The target is an SCP domain-containing protein from the dog hookworm, Ancylostoma caninum. Its site is a mostly helical surface where leucines and aromatic rings lie among serines and asparagines.

Target sequence: MAALHFLLPTFVLLSAASAQQAPPAIGGEIQKLPDCSQLGASALPKKIRERLSTGVVVGAGNMKYDCNLEGFASIFLSNRSLYQVYTANMNIIQSEFEDVKTKDYKVRAFIRKAVKSWADLFFEIKGERSLFGCNYKLDGKKYKVVCLYM

The starting design is a 68-residue minibinder: DEELSPSQIAFLARQTTAAVERLLREIAGDPEKVARVYRHLAEVERTAPDVVDALRRTPLAVHEVAAS

Predicted starting complex, target first:
Amino acid sequence: MAALHFLLPTFVLLSAASAQQAPPAIGGEIQKLPDCSQLGASALPKKIRERLSTGVVVGAGNMKYDCNLEGFASIFLSNRSLYQVYTANMNIIQSEFEDVKTKDYKVRAFIRKAVKSWADLFFEIKGERSLFGCNYKLDGKKYKVVCLYM
Amino acid sequence: DEELSPSQIAFLARQTTAAVERLLREIAGDPEKVARVYRHLAEVERTAPDVVDALRRTPLAVHEVAAS
């Protein structure tokens, strides 16, 4: 009968409910960023991950960078409906920013504006979250970025 | 909403596989957890059929489940 087909979809929902665990940071002095190469084409370029991570840690305090949140951030930017299904029970807060890309508007300047725009959120989450991860894309004529905090 | 890329589908499939293996350990004999899981799966089946189809073609590591 078709009972086994229903069991497989049940397991998909639980992946959305599962919290991703990162190793605890040793005193916060050893914060090398992962390369997130398991994400393939969905991974941030290294320099963009470094700039976003620096802005978040300076603004919101020491948190561990998590490649699975970087992956979910990629889903957020492409398909909000699927993002919501997969993360519904993970208690994730997001910060997002978008801006029109003009001729001389480079991604470095966009990231600075995004991090600056999140100052109020950073004050609210400081000391309350332990994991974060980000992603970005250039969508037509717009830069878009999101960071997720768990 | 956009179609997911192959790398995005692979990422979600990996998250699903890891959660399924944890679920099999946690829900051994717990019918309340099973019922909650069934409710969530109905929603995912309506909203993410491409990911579900990929998972149906992938064998699970179910060494401790009576699959033999």

All structures and effects on binding here are computed rather than measured, so any could be mistaken.

Problem: Binder Leu24, in helix 1, has no lasting contact with the target. Is L24I a good idea or a bad one?

Solution: Neither, really; predicted binding holds steady. Ile24 makes no lasting contact either. The binder shifts and loses contacts with target Phe6, Leu8 and Leu13, which suggests these contribute little. The starting design remains the running best.

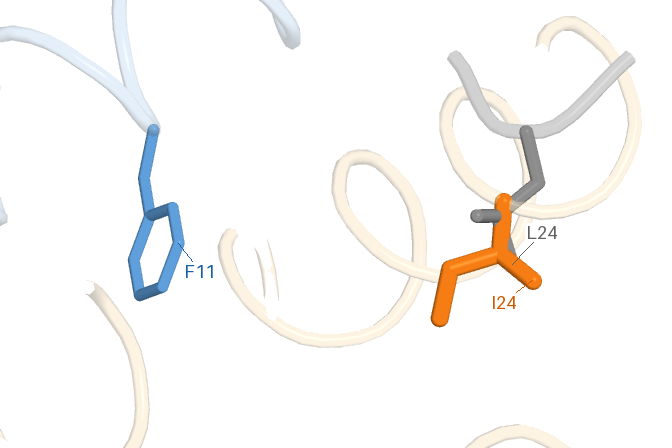
L24I near target Phe11, with the old side chain gray, the new one orange and target residues blue. Here and below, any dashes link polar atoms that lie close in one sampled model; some don't hold up in repeat predictions, and the text doesn't count them.

Problem: Binder Leu12, in helix 1, rests against target Phe72, Ile75 and Tyr86. Can you say whether L12R raises binding?

Solution: It doesn't; predicted binding falls sharply. The mutant cannot be placed reliably on the target, probably because this greasy patch offers nothing to offset a buried charge.

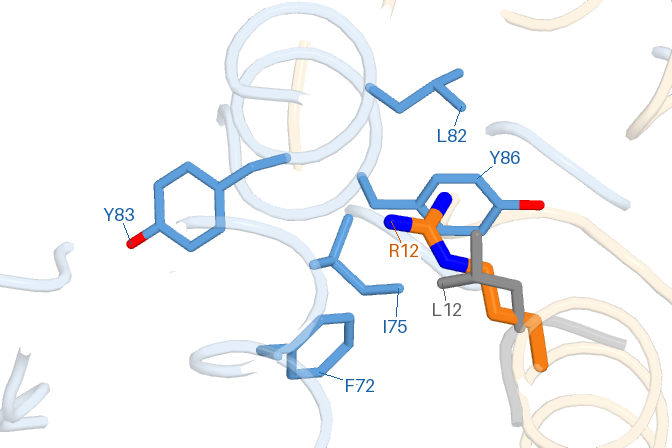
L12R laid onto the earlier pose, with target Phe72, Ile75, Leu82 and Tyr86.

Problem: Binder Glu2, in the opening loop, lies against target Ser78 and pairs backbones with it. It also forms a backbone hydrogen bond to target Asn79 and a salt bridge with target Lys137. Should E2V be avoided?

Solution: Yes, predicted binding drops. The mutant's pose is uncertain, but valine branches close to the main chain and may disturb the backbone pairing.

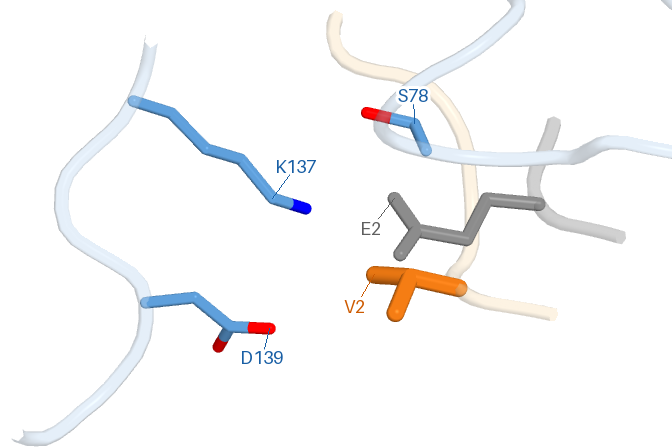
E2V with target Ser78, Lys137 and Asp139.

Problem: Binder Ala19, in helix 1, touches target Leu14. Does A19E represent an improvement?

Solution: No; modelled binding is neither better nor worse. Glu19 finds no steady partner. The binder shifts, giving up contacts with target Phe6, Thr10 and Leu13 while its Val44 meets target Tyr86, perhaps an even trade.

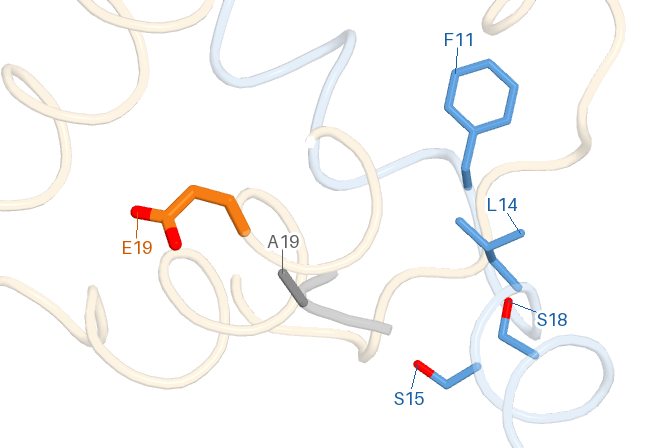
A19E with target Phe11, Leu14, Ser15 and Ser18.

Problem: Consider R56P in helix 3, where binder Arg56 leans on target His5 and Leu8. Does it raise, lower or preserve binding?

Solution: It is predicted to preserve it. Pro56 has no lasting contact, and the shifted binder loses its Thr16 hydrogen bond to target Tyr86 and its packing against target Phe6 and Leu13. The contacts don't explain why this costs nothing.

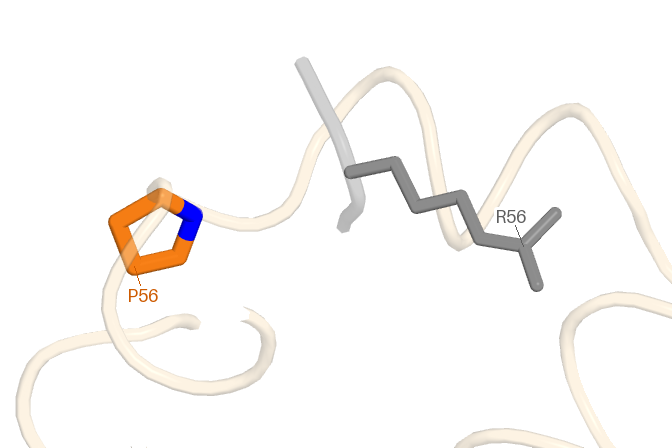
R56P with the old binder laid onto the new pose and no target residue near enough to draw.

Problem: Binder Gln8, in helix 1, hydrogen-bonds to target Ser74 and Ser78 and lies against target Ile75. Q8V: good idea or bad?

Solution: Bad idea; computed binding drops. No dependable pose emerges. Valine is short and has no polar group, so it presumably cannot serve the two serines.

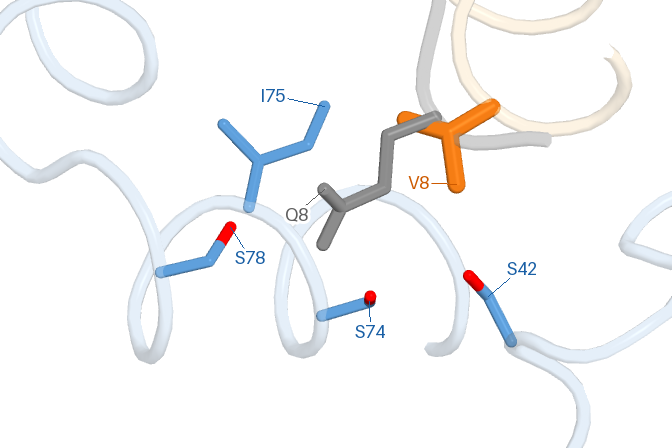
Q8V with target Ser42, Ser74, Ile75 and Ser78.

Problem: Binder Phe11, in helix 1, nestles among target Leu39, Asn68, Gly71, Phe72 and Ile75. Would you say F11Y raises binding?

Solution: It doesn't; it lowers predicted binding greatly and leaves the pose in doubt. Tyrosine adds only a hydroxyl, so the pocket probably lacks either the room or a hydrogen-bond partner for it.

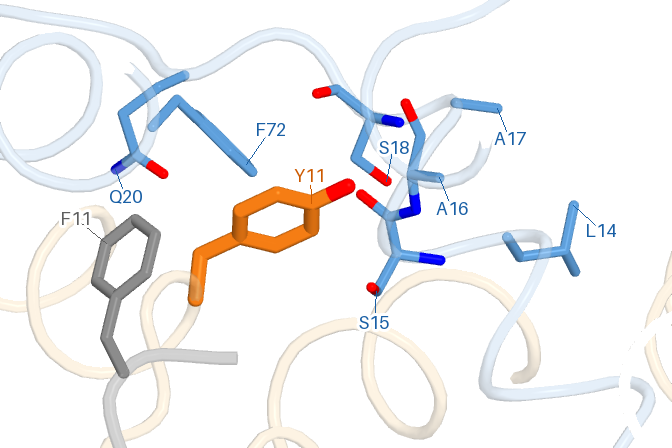
F11Y laid onto the earlier pose, with target Leu14, Ser18, Gln20 and Phe72.

Problem: Return to binder Gln8 and its hydrogen bonds to target Ser74 and Ser78. Should Q8N, which keeps the amide, be avoided?

Solution: Yes, predicted binding drops steeply, and the mutant has no reliable placement. Asparagine is one methylene shorter than glutamine. Taken with valine, this suggests that the position needs reach as well as polarity.

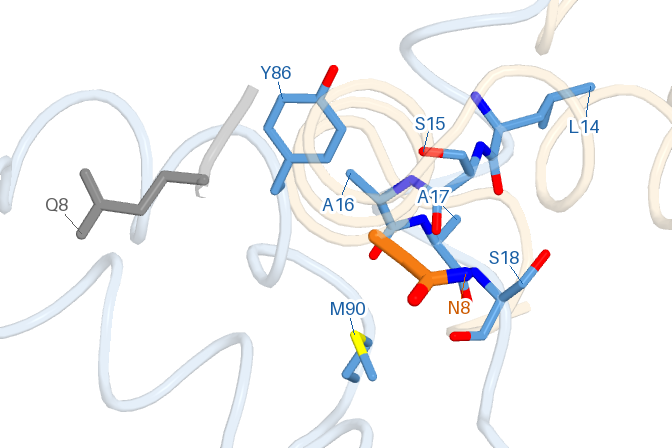
Q8N laid onto the earlier pose, with target Leu14, Ser18, Tyr86 and Met90.

Problem: Binder Thr58, in helix 3, has no steady partner on the target. Is T58I an improvement?

Solution: Yes, a large predicted improvement, and this mutant becomes the running best. Ile58 has no steady partner either, but the pose shifts. New hydrogen bonds join binder Ser7 to the backbone of target Ser42, the backbone of binder Leu55 to target Tyr86, and binder Arg56 to target Ser81. Packing against target Leu8 and Leu13 goes, as does the bond from binder Asp1 to the backbone of target Ser81. The effect seems indirect: isoleucine, greasier and more comfortable in a helix, may settle helix 3 into a better position.

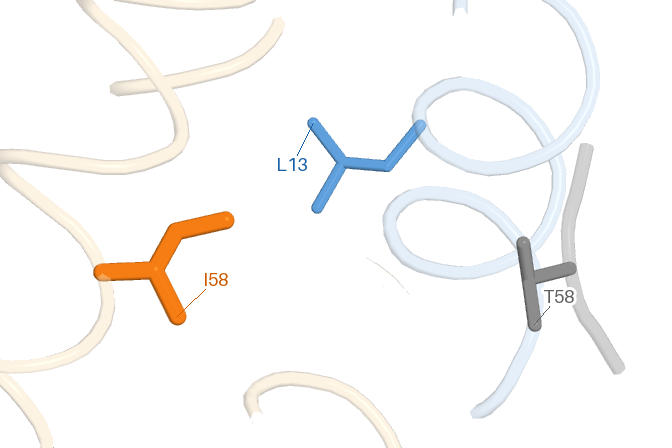
T58I with the old binder laid onto the new pose, showing target Leu13.

Problem: Consider E2D, added to T58I. Binder Glu2 bonds to target Ser78, Asn79 and Lys137, near the like charge of target Asp139. Does shortening it raise, lower or preserve binding?

Solution: It preserves modelled binding. Binder Asp2 loses the bond to target Asn79 but keeps the salt bridge and the backbone pairing with target Ser78, which may be what anchors the loop.

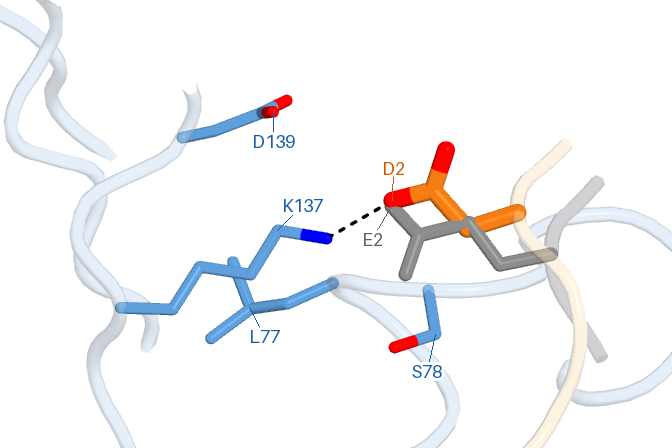
E2D with target Leu77, Ser78, Lys137 and Asp139.

Problem: In the running best, binder Pro59 of helix 3 sits against target Val85 and Tyr86. Is P59M a good idea or a bad one?

Solution: Good idea; predicted affinity rises, making T58I+P59M the running best. Met59 keeps only the contact with target Tyr86. Binder His63 gains a hydrogen bond to the backbone of target Val85 and binder Glu45 meets target Leu7, while binder Arg56 releases target Ser81. Methionine restores a backbone NH and is flexible, which may help the helix fit around the target's ring.

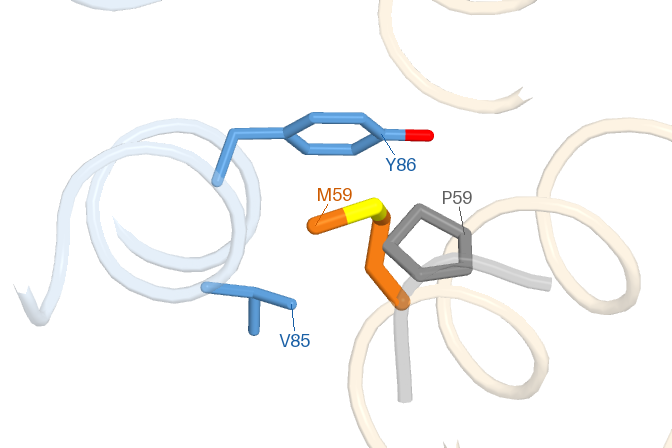
P59M with target Val85 and Tyr86.

Problem: Binder Glu2 still pairs with target Ser78 and forms a salt bridge with target Lys137. Does E2Y improve on the running best?

Solution: No; predicted binding is no better and no worse. Tyr2 keeps the backbone pairing and swaps the salt bridge for a hydrogen bond to target Asp139. Removing the repulsion there may offset lost contacts with target Leu7, Ser81 and Leu82.

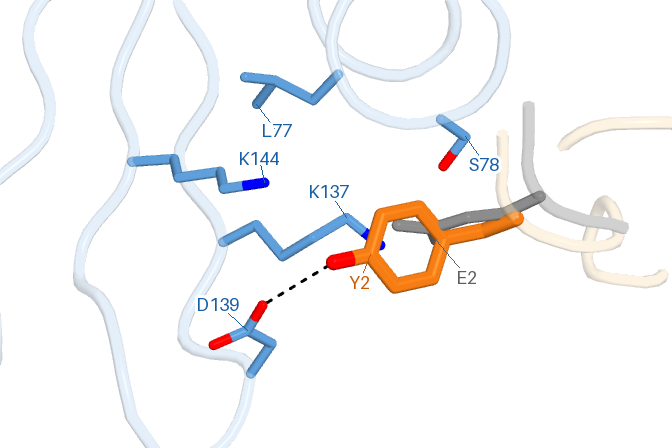
E2Y with target Ser78, Lys137, Asp139 and Lys144.

Problem: E2N puts a small neutral amide where binder Glu2 meets target Ser78 and Lys137. Can you say whether it raises binding?

Solution: It doesn't; computed binding is flat. Asn2 retains only the backbone pairing, and binder Glu45 leaves target Leu7. The salt bridge thus looks dispensable, and valine's earlier trouble more likely reflects shape than lost charge.

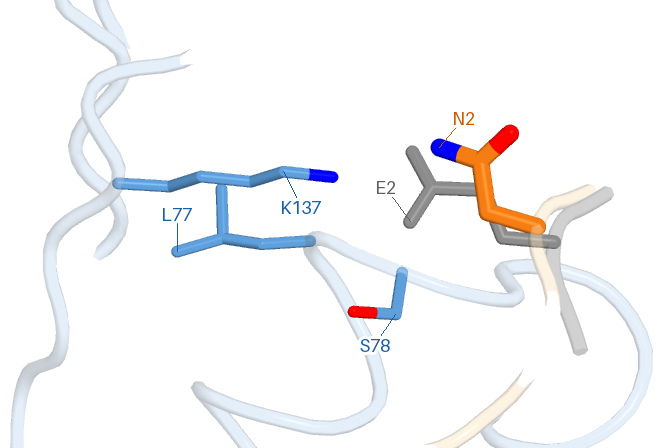
E2N with target Leu77, Ser78 and Lys137.

Problem: Binder Asp1, at the chain's tip, touches target Asn79 and hydrogen-bonds to target Ser81 and the backbone of target Arg80. Should D1E be avoided?

Solution: Not necessarily; it is predicted to be neutral. Glu1 loses only the bond to target Arg80, which is probably worth little at a mobile chain end.

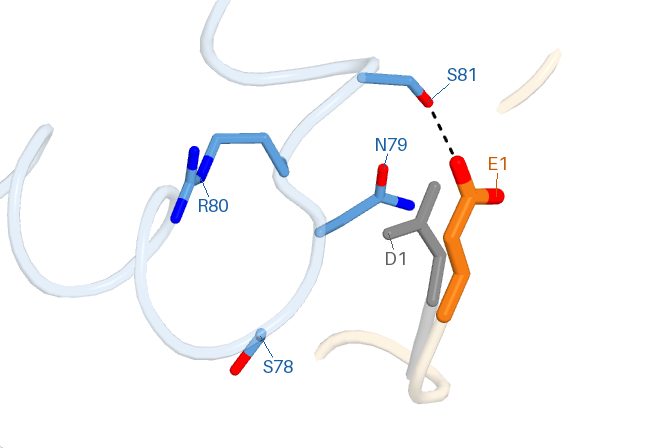
D1E with target Asn79, Arg80 and Ser81.

Problem: Binder Pro49, in the loop after helix 2, makes no lasting target contact. Is P49R an improvement?

Solution: No; expected binding stays about level. Arg49 finds no partner, probably remaining in solvent, and binder Glu45 parts from target Leu7 at no evident cost.

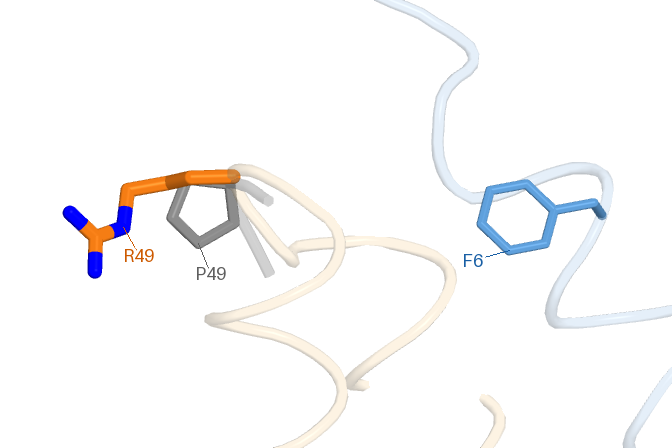
P49R with target Phe6.

Problem: Consider R14Y in helix 1, where binder Arg14 hydrogen-bonds to the backbone of target Gln38. Does binding rise, fall or hold?

Solution: It is predicted to hold. Tyr14 has no steady contact, so the old bond probably adds little, as is common where water competes.

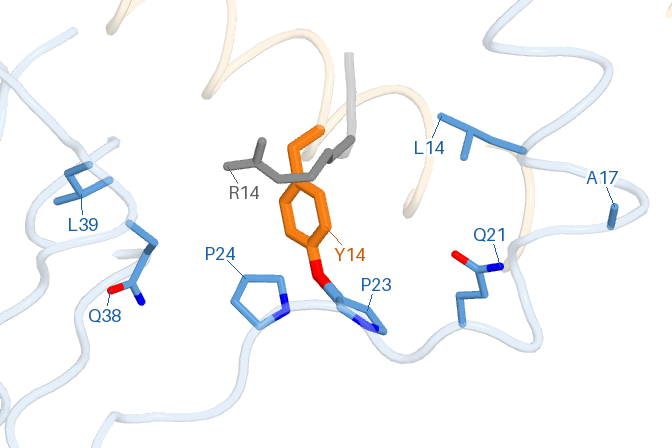
R14Y with target Gln21, Pro23, Gln38 and Leu39.

Problem: Binder Thr17, in helix 1, only grazes target Leu14. T17R: good idea or bad?

Solution: Neither; modelled binding holds steady. Arg17 reaches target Thr10, but binder Glu45 loses target Leu7 and binder Leu55 loses its bond to target Tyr86. The changes may cancel.

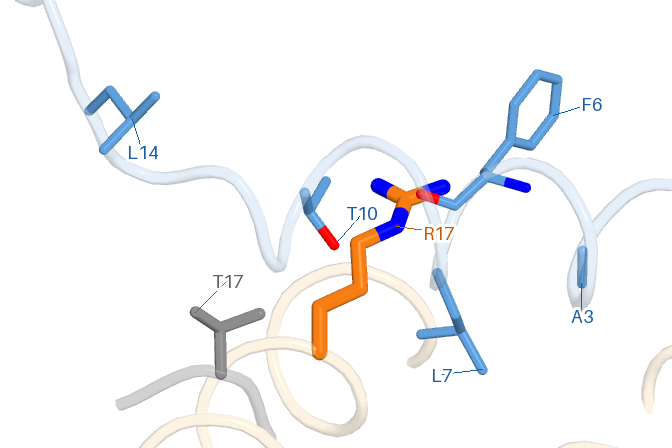
T17R with target Phe6, Leu7, Thr10 and Leu14.

Problem: Return to binder Asp1, touching target Asn79 and bonded to target Arg80 and Ser81. Would you say D1P raises binding?

Solution: It doesn't; predicted binding is flat. Pro1 keeps only the contact with target Asn79. Elsewhere, new hydrogen bonds to target Ser78 and Ser81 may make up for lost contacts with target Leu82 and Tyr86.

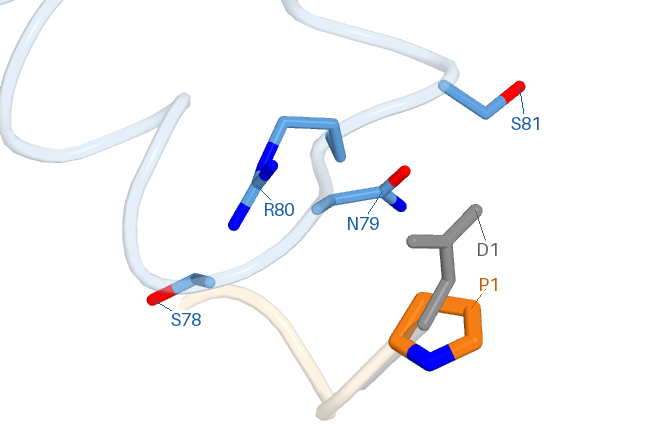
D1P with target Ser78, Asn79, Arg80 and Ser81.

The best design overall is T58I+P59M, with a confidently modelled interface and far better predicted binding than the start: DEELSPSQIAFLARQTTAAVERLLREIAGDPEKVARVYRHLAEVERTAPDVVDALRRIMLAVHEVAAS

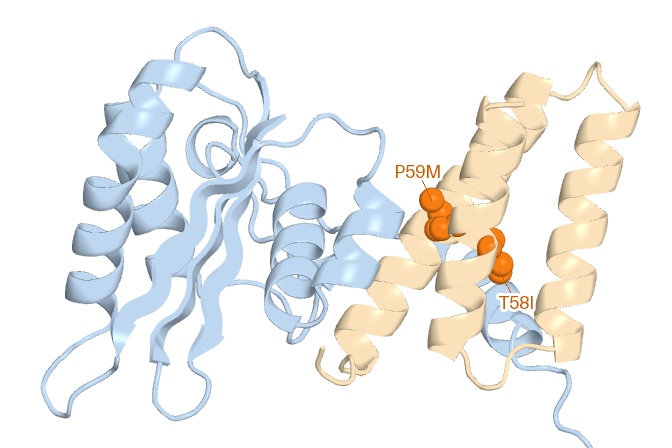
The final complex, target pale blue and binder pale orange, with the T58I+P59M side chains as orange spheres.

What does this target want? The predictions favor a binder whose helix 1 offers phenylalanine at 11 to the pocket around target Leu39, Phe72 and Ile75, a hydrophobic leucine at 12 to target Ile75, Leu82 and Tyr86, and a glutamine at 8 long enough to bond to target Ser74 and Ser78.

They also favor isoleucine at 58 and methionine at 59 in binder helix 3, which lies against target Val85 and Tyr86. Methionine touches the target directly, whereas isoleucine seems to act through the pose. Binder position 2 appears to need its backbone pairing with target Ser78 more than any charge, and positions 1, 14, 17, 19, 24, 49 and 56 tolerate the mutations tried without gaining from them.

In the binder, the predictions advise against a shorter side chain at 8, a hydroxyl on the ring at 11, arginine at 12 and valine at 2.